Interviewer: The surface in question belongs to a LytR family transcriptional regulator from Bacteroidota, where helices and a strand form a hydrophobic patch edged with charged side chains.

The target sequence is: MYRAIIVDDEKGGREHLATILKEFFDIEIKAHAANAKEAITAIEEHQPDLLFLDIEMPGENGFDLLEKLENINFDVIFTTAYDHYAIKAIKYSALDYLLKPIDADELEAAINRFKSKIRNQELTNNKLKTLLNNLSSGSNGQEQKIVIHDGEGLNFIKIKDIIRFHSEGSYTDVHVVGQDKHFVTSKQIGEYEEMLLNEQFYRIHRSYYINLRHVKKYVRGDGGYVIMSDGSKLEVSRRKKAEFIQLLSQ

The starting minibinder, 90 residues in three helices, is: MSEDELLNKIVARIVLRLYFDMRSYLEEVANLKGGEAGEKIEEIIEKMEDALIEILKDENPEEKVIQMAKLISSTLSKLIKVLEEDEKEQ

Predicted starting complex, target first:
Amino acid sequence: MYRAIIVDDEKGGREHLATILKEFFDIEIKAHAANAKEAITAIEEHQPDLLFLDIEMPGENGFDLLEKLENINFDVIFTTAYDHYAIKAIKYSALDYLLKPIDADELEAAINRFKSKIRNQELTNNKLKTLLNNLSSGSNGQEQKIVIHDGEGLNFIKIKDIIRFHSEGSYTDVHVVGQDKHFVTSKQIGEYEEMLLNEQFYRIHRSYYINLRHVKKYVRGDGGYVIMSDGSKLEVSRRKKAEFIQLLSQ
Amino acid sequence: MSEDELLNKIVARIVLRLYFDMRSYLEEVANLKGGEAGEKIEEIIEKMEDALIEILKDENPEEKVIQMAKLISSTLSKLIKVLEEDEKEQ
């Protein structure tokens, strides 16, 4: 169940959207708010996953509301009668921008985008929680093996012995302790990320999925880089830096 | 509502629907691919967003439709090139 709040200064607009939303059994409307002040109170009380936010409201508009919030832990779908706010909504990285009158098919598409995004965020958050727990619990999970298919056959590799995955064009290089020559597989790096969800690995870059147990040093910079146990130097993407530093500081 | 106002709303709906659908598709492909291909697709998304902002500034709805069609075509062409380059590296 996803928790939603409807923010619109017009009662008719709130009721119309609520009526369409009744057809979506996995969306629960926790509150209605007629202005920014009511919306802030409802957000604090109900902790929503999704906000349907009308832009034009007396006093503080929908953008003013967002600027007042210290932490935004929900996605925003803007609703409005006006097309000229679209540029600003896009710059706010809104999940969607729906013109009134709200069309049911357009709302469904927006909700499907929300569900896809929140599912991906849940997978990422679960990986982080699992990694933090595994770091504190030791190495018991990394005695297991995975299968690496290369051109010659099947390789059974202990997870603890995998240093890193490196995306190389259409295939993935697998670097292993004690092996000067890496394995080459046709599986994408994202597939290994799914396979090793609970195994103390972290995606520091679109090209690099690393075993945290093999990190020797993190060197600060714009995004910084790590030095791995095999001596390799791997760039950390700027968007991953804050989360990665948090993992290393535990 | 006047015919001009109705046309403007229809065009705005079409442009916004195409943009959000295309962005979602590109983001999914970028995440799946990862690596250099994923980075190139993210650049495509950024350029598409910049171009869309310029399209939305045009007050002529017929021109918006034309420019949006050109943007979709060029965006898909860039995506195809990235995917073909990634496939050839096998």

How does it sit?

Designer: Its first helix lies along target residues L95 to L99, and its second covers target I87 and I90. Every structure and outcome here is a computed estimate, with nothing measured. Each mutant of the binder is made from, and compared with, the current lead, the best design so far.

Interviewer: Binder R17 forms a salt bridge with target D96 and hydrogen-bonds to the Y97 backbone, while binder E89 grazes target S170. Does R17K/E89L raise, lower or preserve binding?

Designer: It is predicted to preserve it, so the starting design stays. K17 only brushes target R113, and L89 has no stable partner. The arginine's bonds appear dispensable.

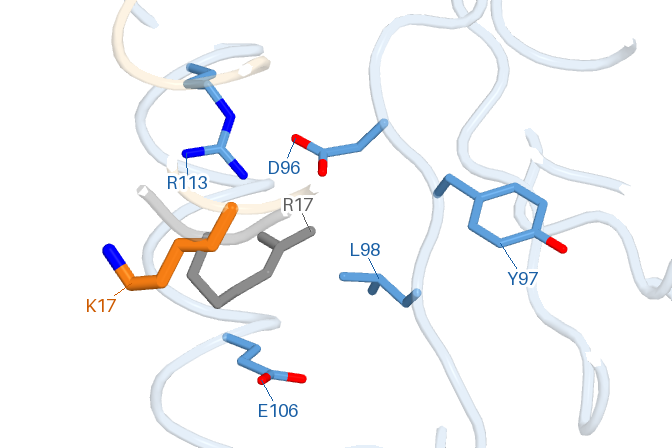
R17K near target D96, Y97 and R113, with the old side chain gray, the new one orange and target residues blue. The close-ups each come from a single predicted structure, whose polar contacts are dashed; the text goes by what most predictions agree on, which may be fewer bonds.

Interviewer: Binder F20 rests on target L95, D96 and Y97, and binder E49 on target I90. How would binding shift with R17V/F20Q/E49Q?

Designer: It would likely weaken sharply, and no reliable pose emerges. Replacing the ring on that strand with a polar amide may be the cause, though the mutations aren't separated.

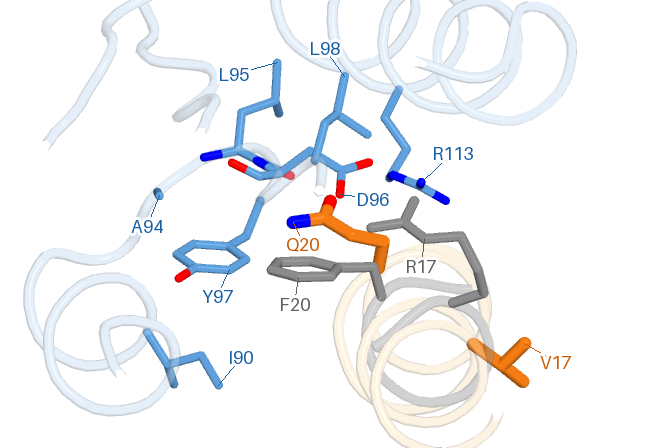
F20Q and R17V laid onto the earlier pose, near target L95, D96 and Y97.

Interviewer: Should I expect F20I/Q90H to boost binding? It changes that ring and the binder's last residue, which touches target S170.

Designer: No, expect a decline. The binder's placement becomes uncertain. Isoleucine is hydrophobic, but its branched shape may be a poor substitute for a flat ring.

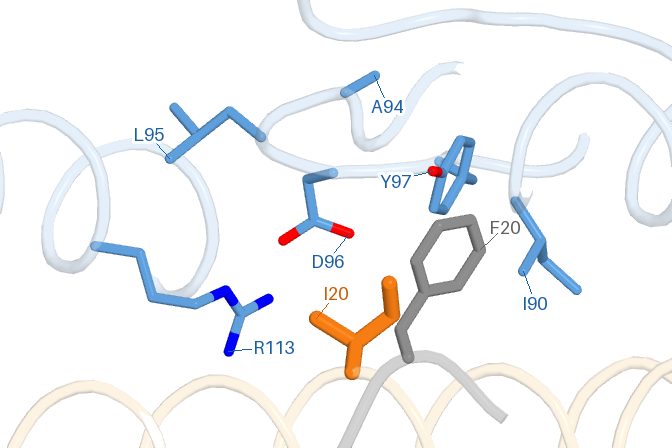
F20I beside target L95, D96 and Y97.

Interviewer: Binder K9 skims target A81, L99 and K100, and binder D21 pairs with target R113. What's the likely effect of K9I/D21V?

Designer: Likely a loss in binding, with no dependable pose. Valine cannot form the salt bridge, which is a plausible cause, but K9I may contribute.

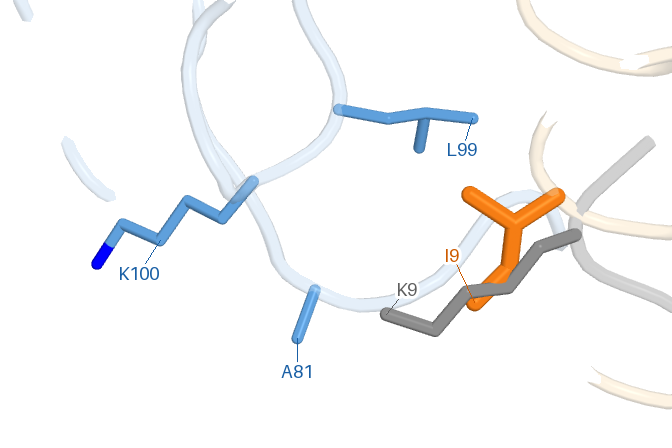
K9I beside target A81, L99 and K100.

Interviewer: Binder G34, in a loop, lies at the edge of target R206, and binder E42 forms a salt bridge with that arginine. Does G34E/E42Q raise, lower or preserve binding?

Designer: It preserves predicted binding, and the current lead stays. The binder shifts, leaving E34 free and Q42 against target R239. New salt bridges, from binder E28 and E49 to target R119 and R238 respectively, may offset the lost one.

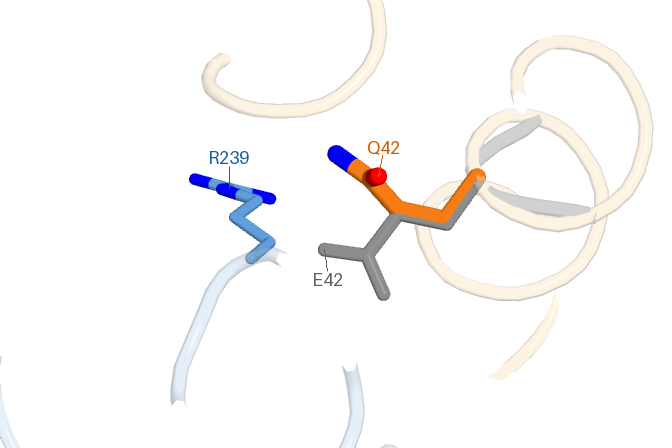
E42Q near target R239, with the old binder laid onto the new pose.

Interviewer: The binder's G35 shares a backbone hydrogen bond with target R206. How would binding shift with F20L/G35S/Q90H, which also revisits the ring and the tail?

Designer: It would likely weaken. There is no trustworthy pose to interpret, but the result fits the idea that an aliphatic side chain cannot replace F20.

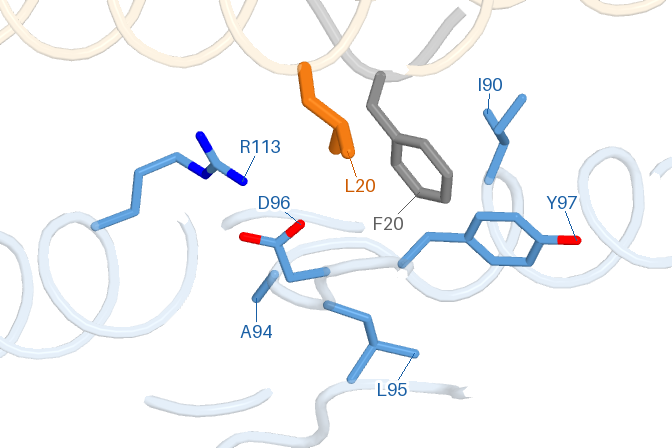
F20L beside target L95, D96 and Y97.

Interviewer: Binder R13 bonds to target E106 and the backbone of L99 and P101. Binder E28 grazes target S116, and binder E49 lies on target I90. Should I expect R13K/E28T/E49P to boost binding?

Designer: Yes, a boost is likely, and this becomes the current lead. In a shifted pose, K13 keeps the arginine's bonds, T28 hydrogen-bonds to target N120, and P49 hardly reaches target I90. The new bond may help, though no single mutation can take the credit.

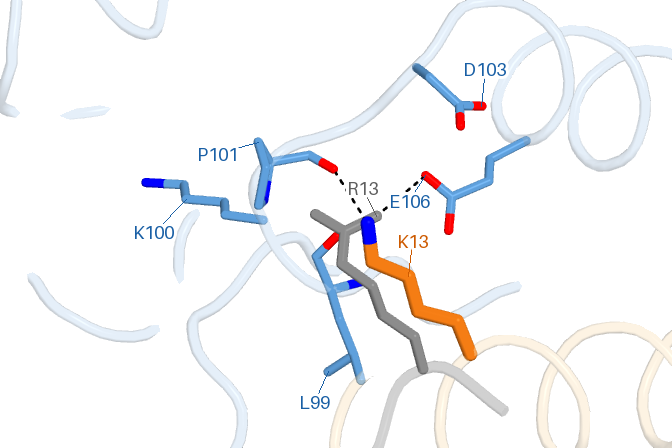
R13K among target L99, P101 and E106.

Interviewer: Binder E27 brushes target N120, binder K33 has no lasting contact, and binder L52 leans on target I90. What's the likely effect of E27M/K33L/L52M?

Designer: Likely a loss in binding. The new side chains touch much what the old ones did, and contacts elsewhere are both gained and lost, so the cause is unclear.

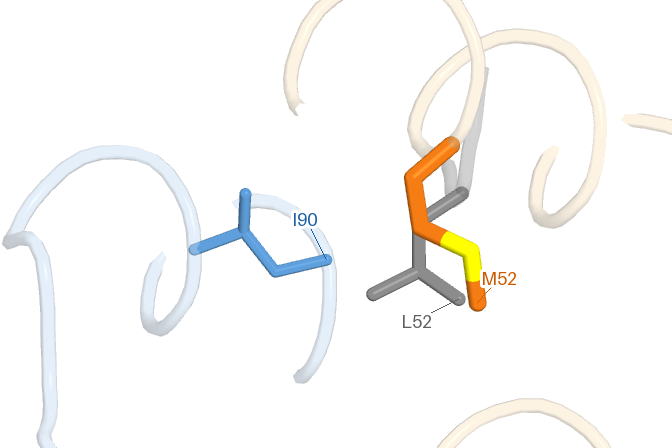
L52M beside target I90.

Interviewer: Binder A12 touches target Y82, and binder P49 just reaches target I90. Does A12F/P49K raise, lower or preserve binding?

Designer: It raises predicted binding, and both mutations carry forward. F12 spreads across target D83, A86, Y97 and L99, while K49 settles against target I90. The ring probably fills space that alanine leaves empty, and removing proline may steady the second helix.

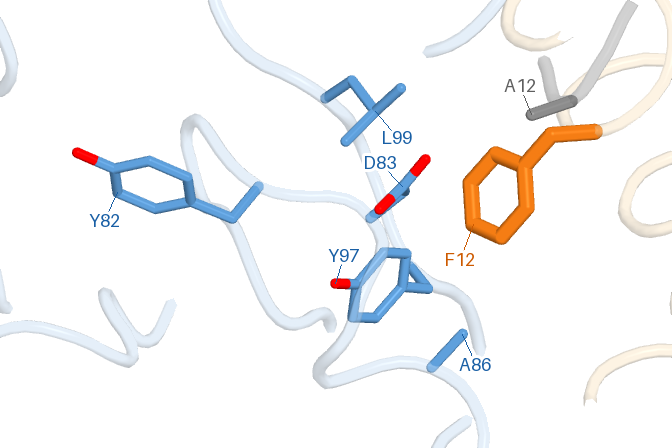
A12F among target Y82, D83, A86, Y97 and L99.

Interviewer: Binder K13 and R17 now both pair with target E106, and binder F20 reaches target I90 and R113 as well as the strand. How would binding shift with K13S/R17H/F20Q?

Designer: It would likely weaken greatly, with no convincing pose. Giving up the ring along with the positive charges facing target E106 probably removes too much of the first helix's hold.

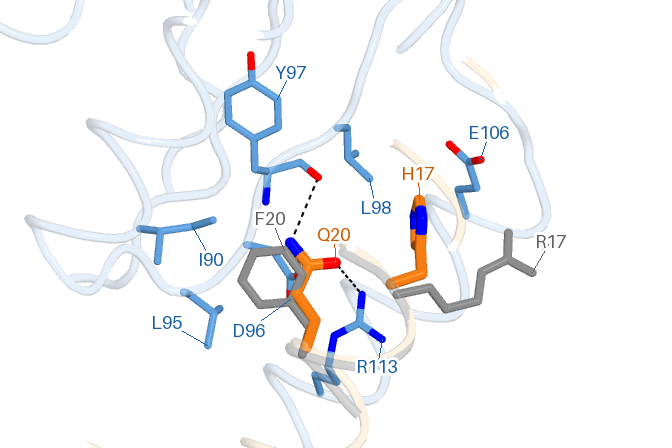
F20Q and R17H near target Y97, E106 and R113.

Interviewer: Binder R23 hydrogen-bonds to the target backbone at A94 and L95. Binder L52 and L56 cover target I90 and I87 respectively. Should I expect R23P/L52I/L56F to boost binding?

Designer: No, expect a steep decline. The binder moves, and P23 and I52 are out of steady contact, although F56 meets target A86, I87 and I90. Proline cannot make the arginine's bonds and may distort the first helix. The bulkier F56 could also displace the binder.

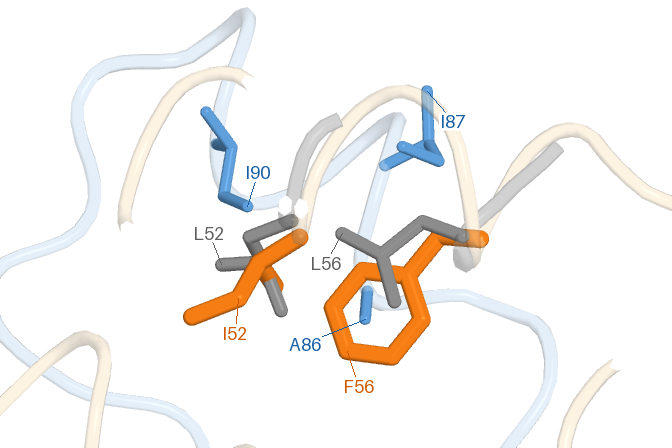
L56F and L52I near target A86, I87 and I90, with the old binder laid onto the new pose.

Interviewer: Binder N31 hydrogen-bonds to target N120 and T124, and binder L56 still covers target I87. What's the likely effect of N31Q/L56K?

Designer: Likely a large loss in binding. Q31 touches target N120 without those bonds. K56 stays on target I87 and pairs with target D83, while binder F12 loses touch with target D83 and Y97. I suspect that a charge here disturbs the hydrophobic packing, despite the new salt bridge.

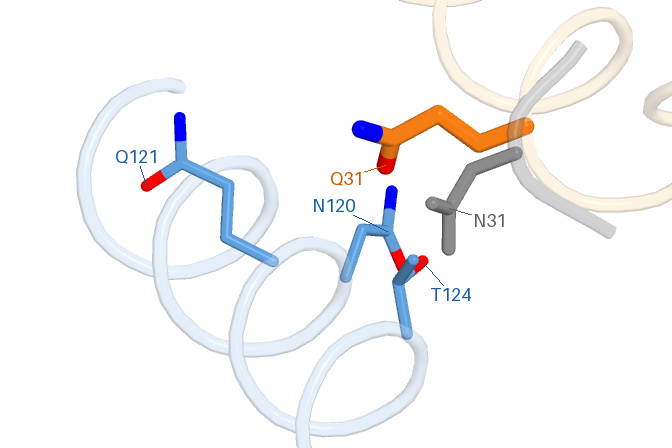
N31Q beside target N120, Q121 and T124.

Interviewer: Binder F12 spans target D83, A86, Y97 and L99, whereas binder E43 and L76 have no regular target partner. Does F12L/E43G/L76S raise, lower or preserve binding?

Designer: It is expected to preserve it, leaving the current lead in place. L12 retains target D83 and A86, and G43 and S76 remain off the interface. Leucine seems large enough for this spot.

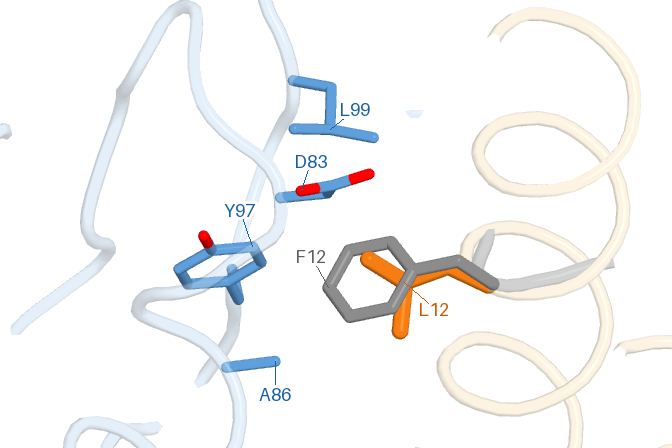
F12L near target D83, A86, Y97 and L99, with the old binder laid onto the new pose.

Interviewer: How would binding shift with F12L/L52M/E89S? Besides that ring, it replaces the leucine on target I90 and a glutamate that now has no stable contact.

Designer: It would probably not shift, so nothing is kept. L12 touches target D83 and L99, while M52 and S89 make no consistent contact. Leucine again seems adequate, and the contact from binder position 52 looks expendable.

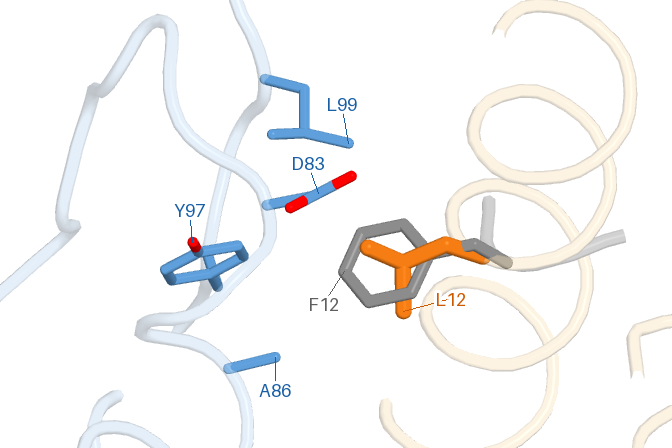
F12L among target D83, A86, Y97 and L99.

Interviewer: Should I expect R17A/N31A/L52M to boost binding? The arginine pairs with target E106, the asparagine bonds to target N120 and T124, and the leucine touches target I90.

Designer: Yes, a boost is likely, and this mutant becomes the current lead. A17 and M52 only graze target R113 and I90 respectively. A31 sits against target N120, the backbones of binder A31 and L32 bond to target K127, and L32 meets target L123. Small, helix-favoring alanines may let the first helix seat better, though their effects aren't isolated.

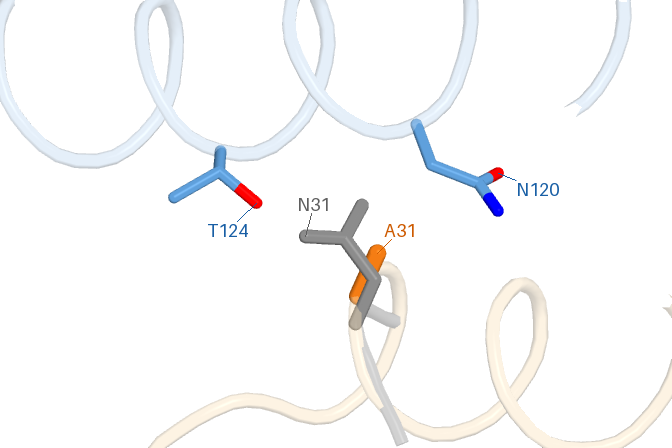
N31A beside target N120 and T124.

Interviewer: Binder F12 still fills its patch, binder K33 skims target K127, and binder I53 lies across target I87, I90 and K91. What's the likely effect of F12S/K33Q/I53Y?

Designer: Likely a severe loss in binding. S12 hydrogen-bonds to target D83 but gives up A86, Y97 and L99. Y53 loses target I90, and Q33 changes little. Reduced hydrophobic coverage at either binder position, 12 or 53, could explain it.

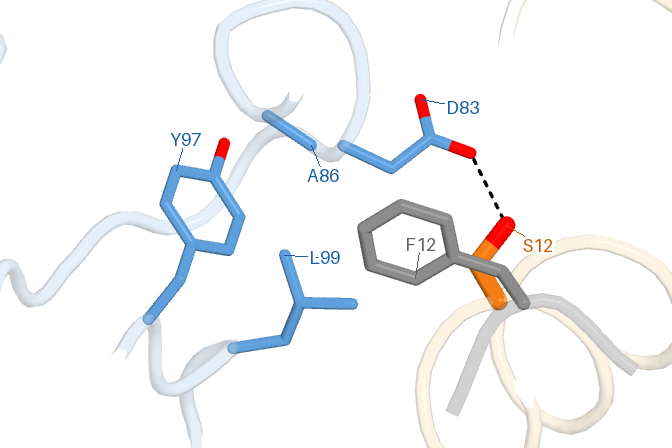
F12S among target D83, A86, Y97 and L99.

Interviewer: Which design comes out best overall?

Designer: The one carrying A12F/R13K/R17A/E28T/N31A/E49K/L52M. It is predicted to bind far better than the start, with a confidently modelled interface.

Its sequence is: MSEDELLNKIVFKIVLALYFDMRSYLETVAALKGGEAGEKIEEIIEKMKDAMIEILKDENPEEKVIQMAKLISSTLSKLIKVLEEDEKEQ

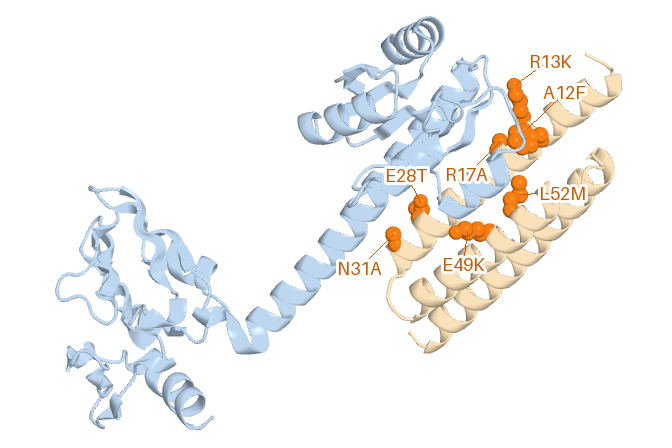
The final complex, with the target pale blue, the binder pale orange and side chains that differ from the start as orange spheres.

Interviewer: So what does this target want from a binder?

Designer: The predictions favor hydrophobic cover over target A86, I87, I90, Y97 and L99, although grouped mutations make each residue's role an inference. On the binder, that means phenylalanine at 20, phenylalanine or leucine at 12, and aliphatic side chains like I53 and L56.

Around that core, they favor a positive residue at binder position 13 for target E106, a negative one at 21 for target R113, and binder R23 for the target backbone. Compact residues at binder positions 28 and 31 suit the target helix around N120, while 17 and 52 tolerate change.

They argue against replacing binder F20, putting a small polar residue at 12, adding charge or bulk at 56, or placing proline at 23. A new hydrogen bond or salt bridge is not expected to make up for lost packing in the core.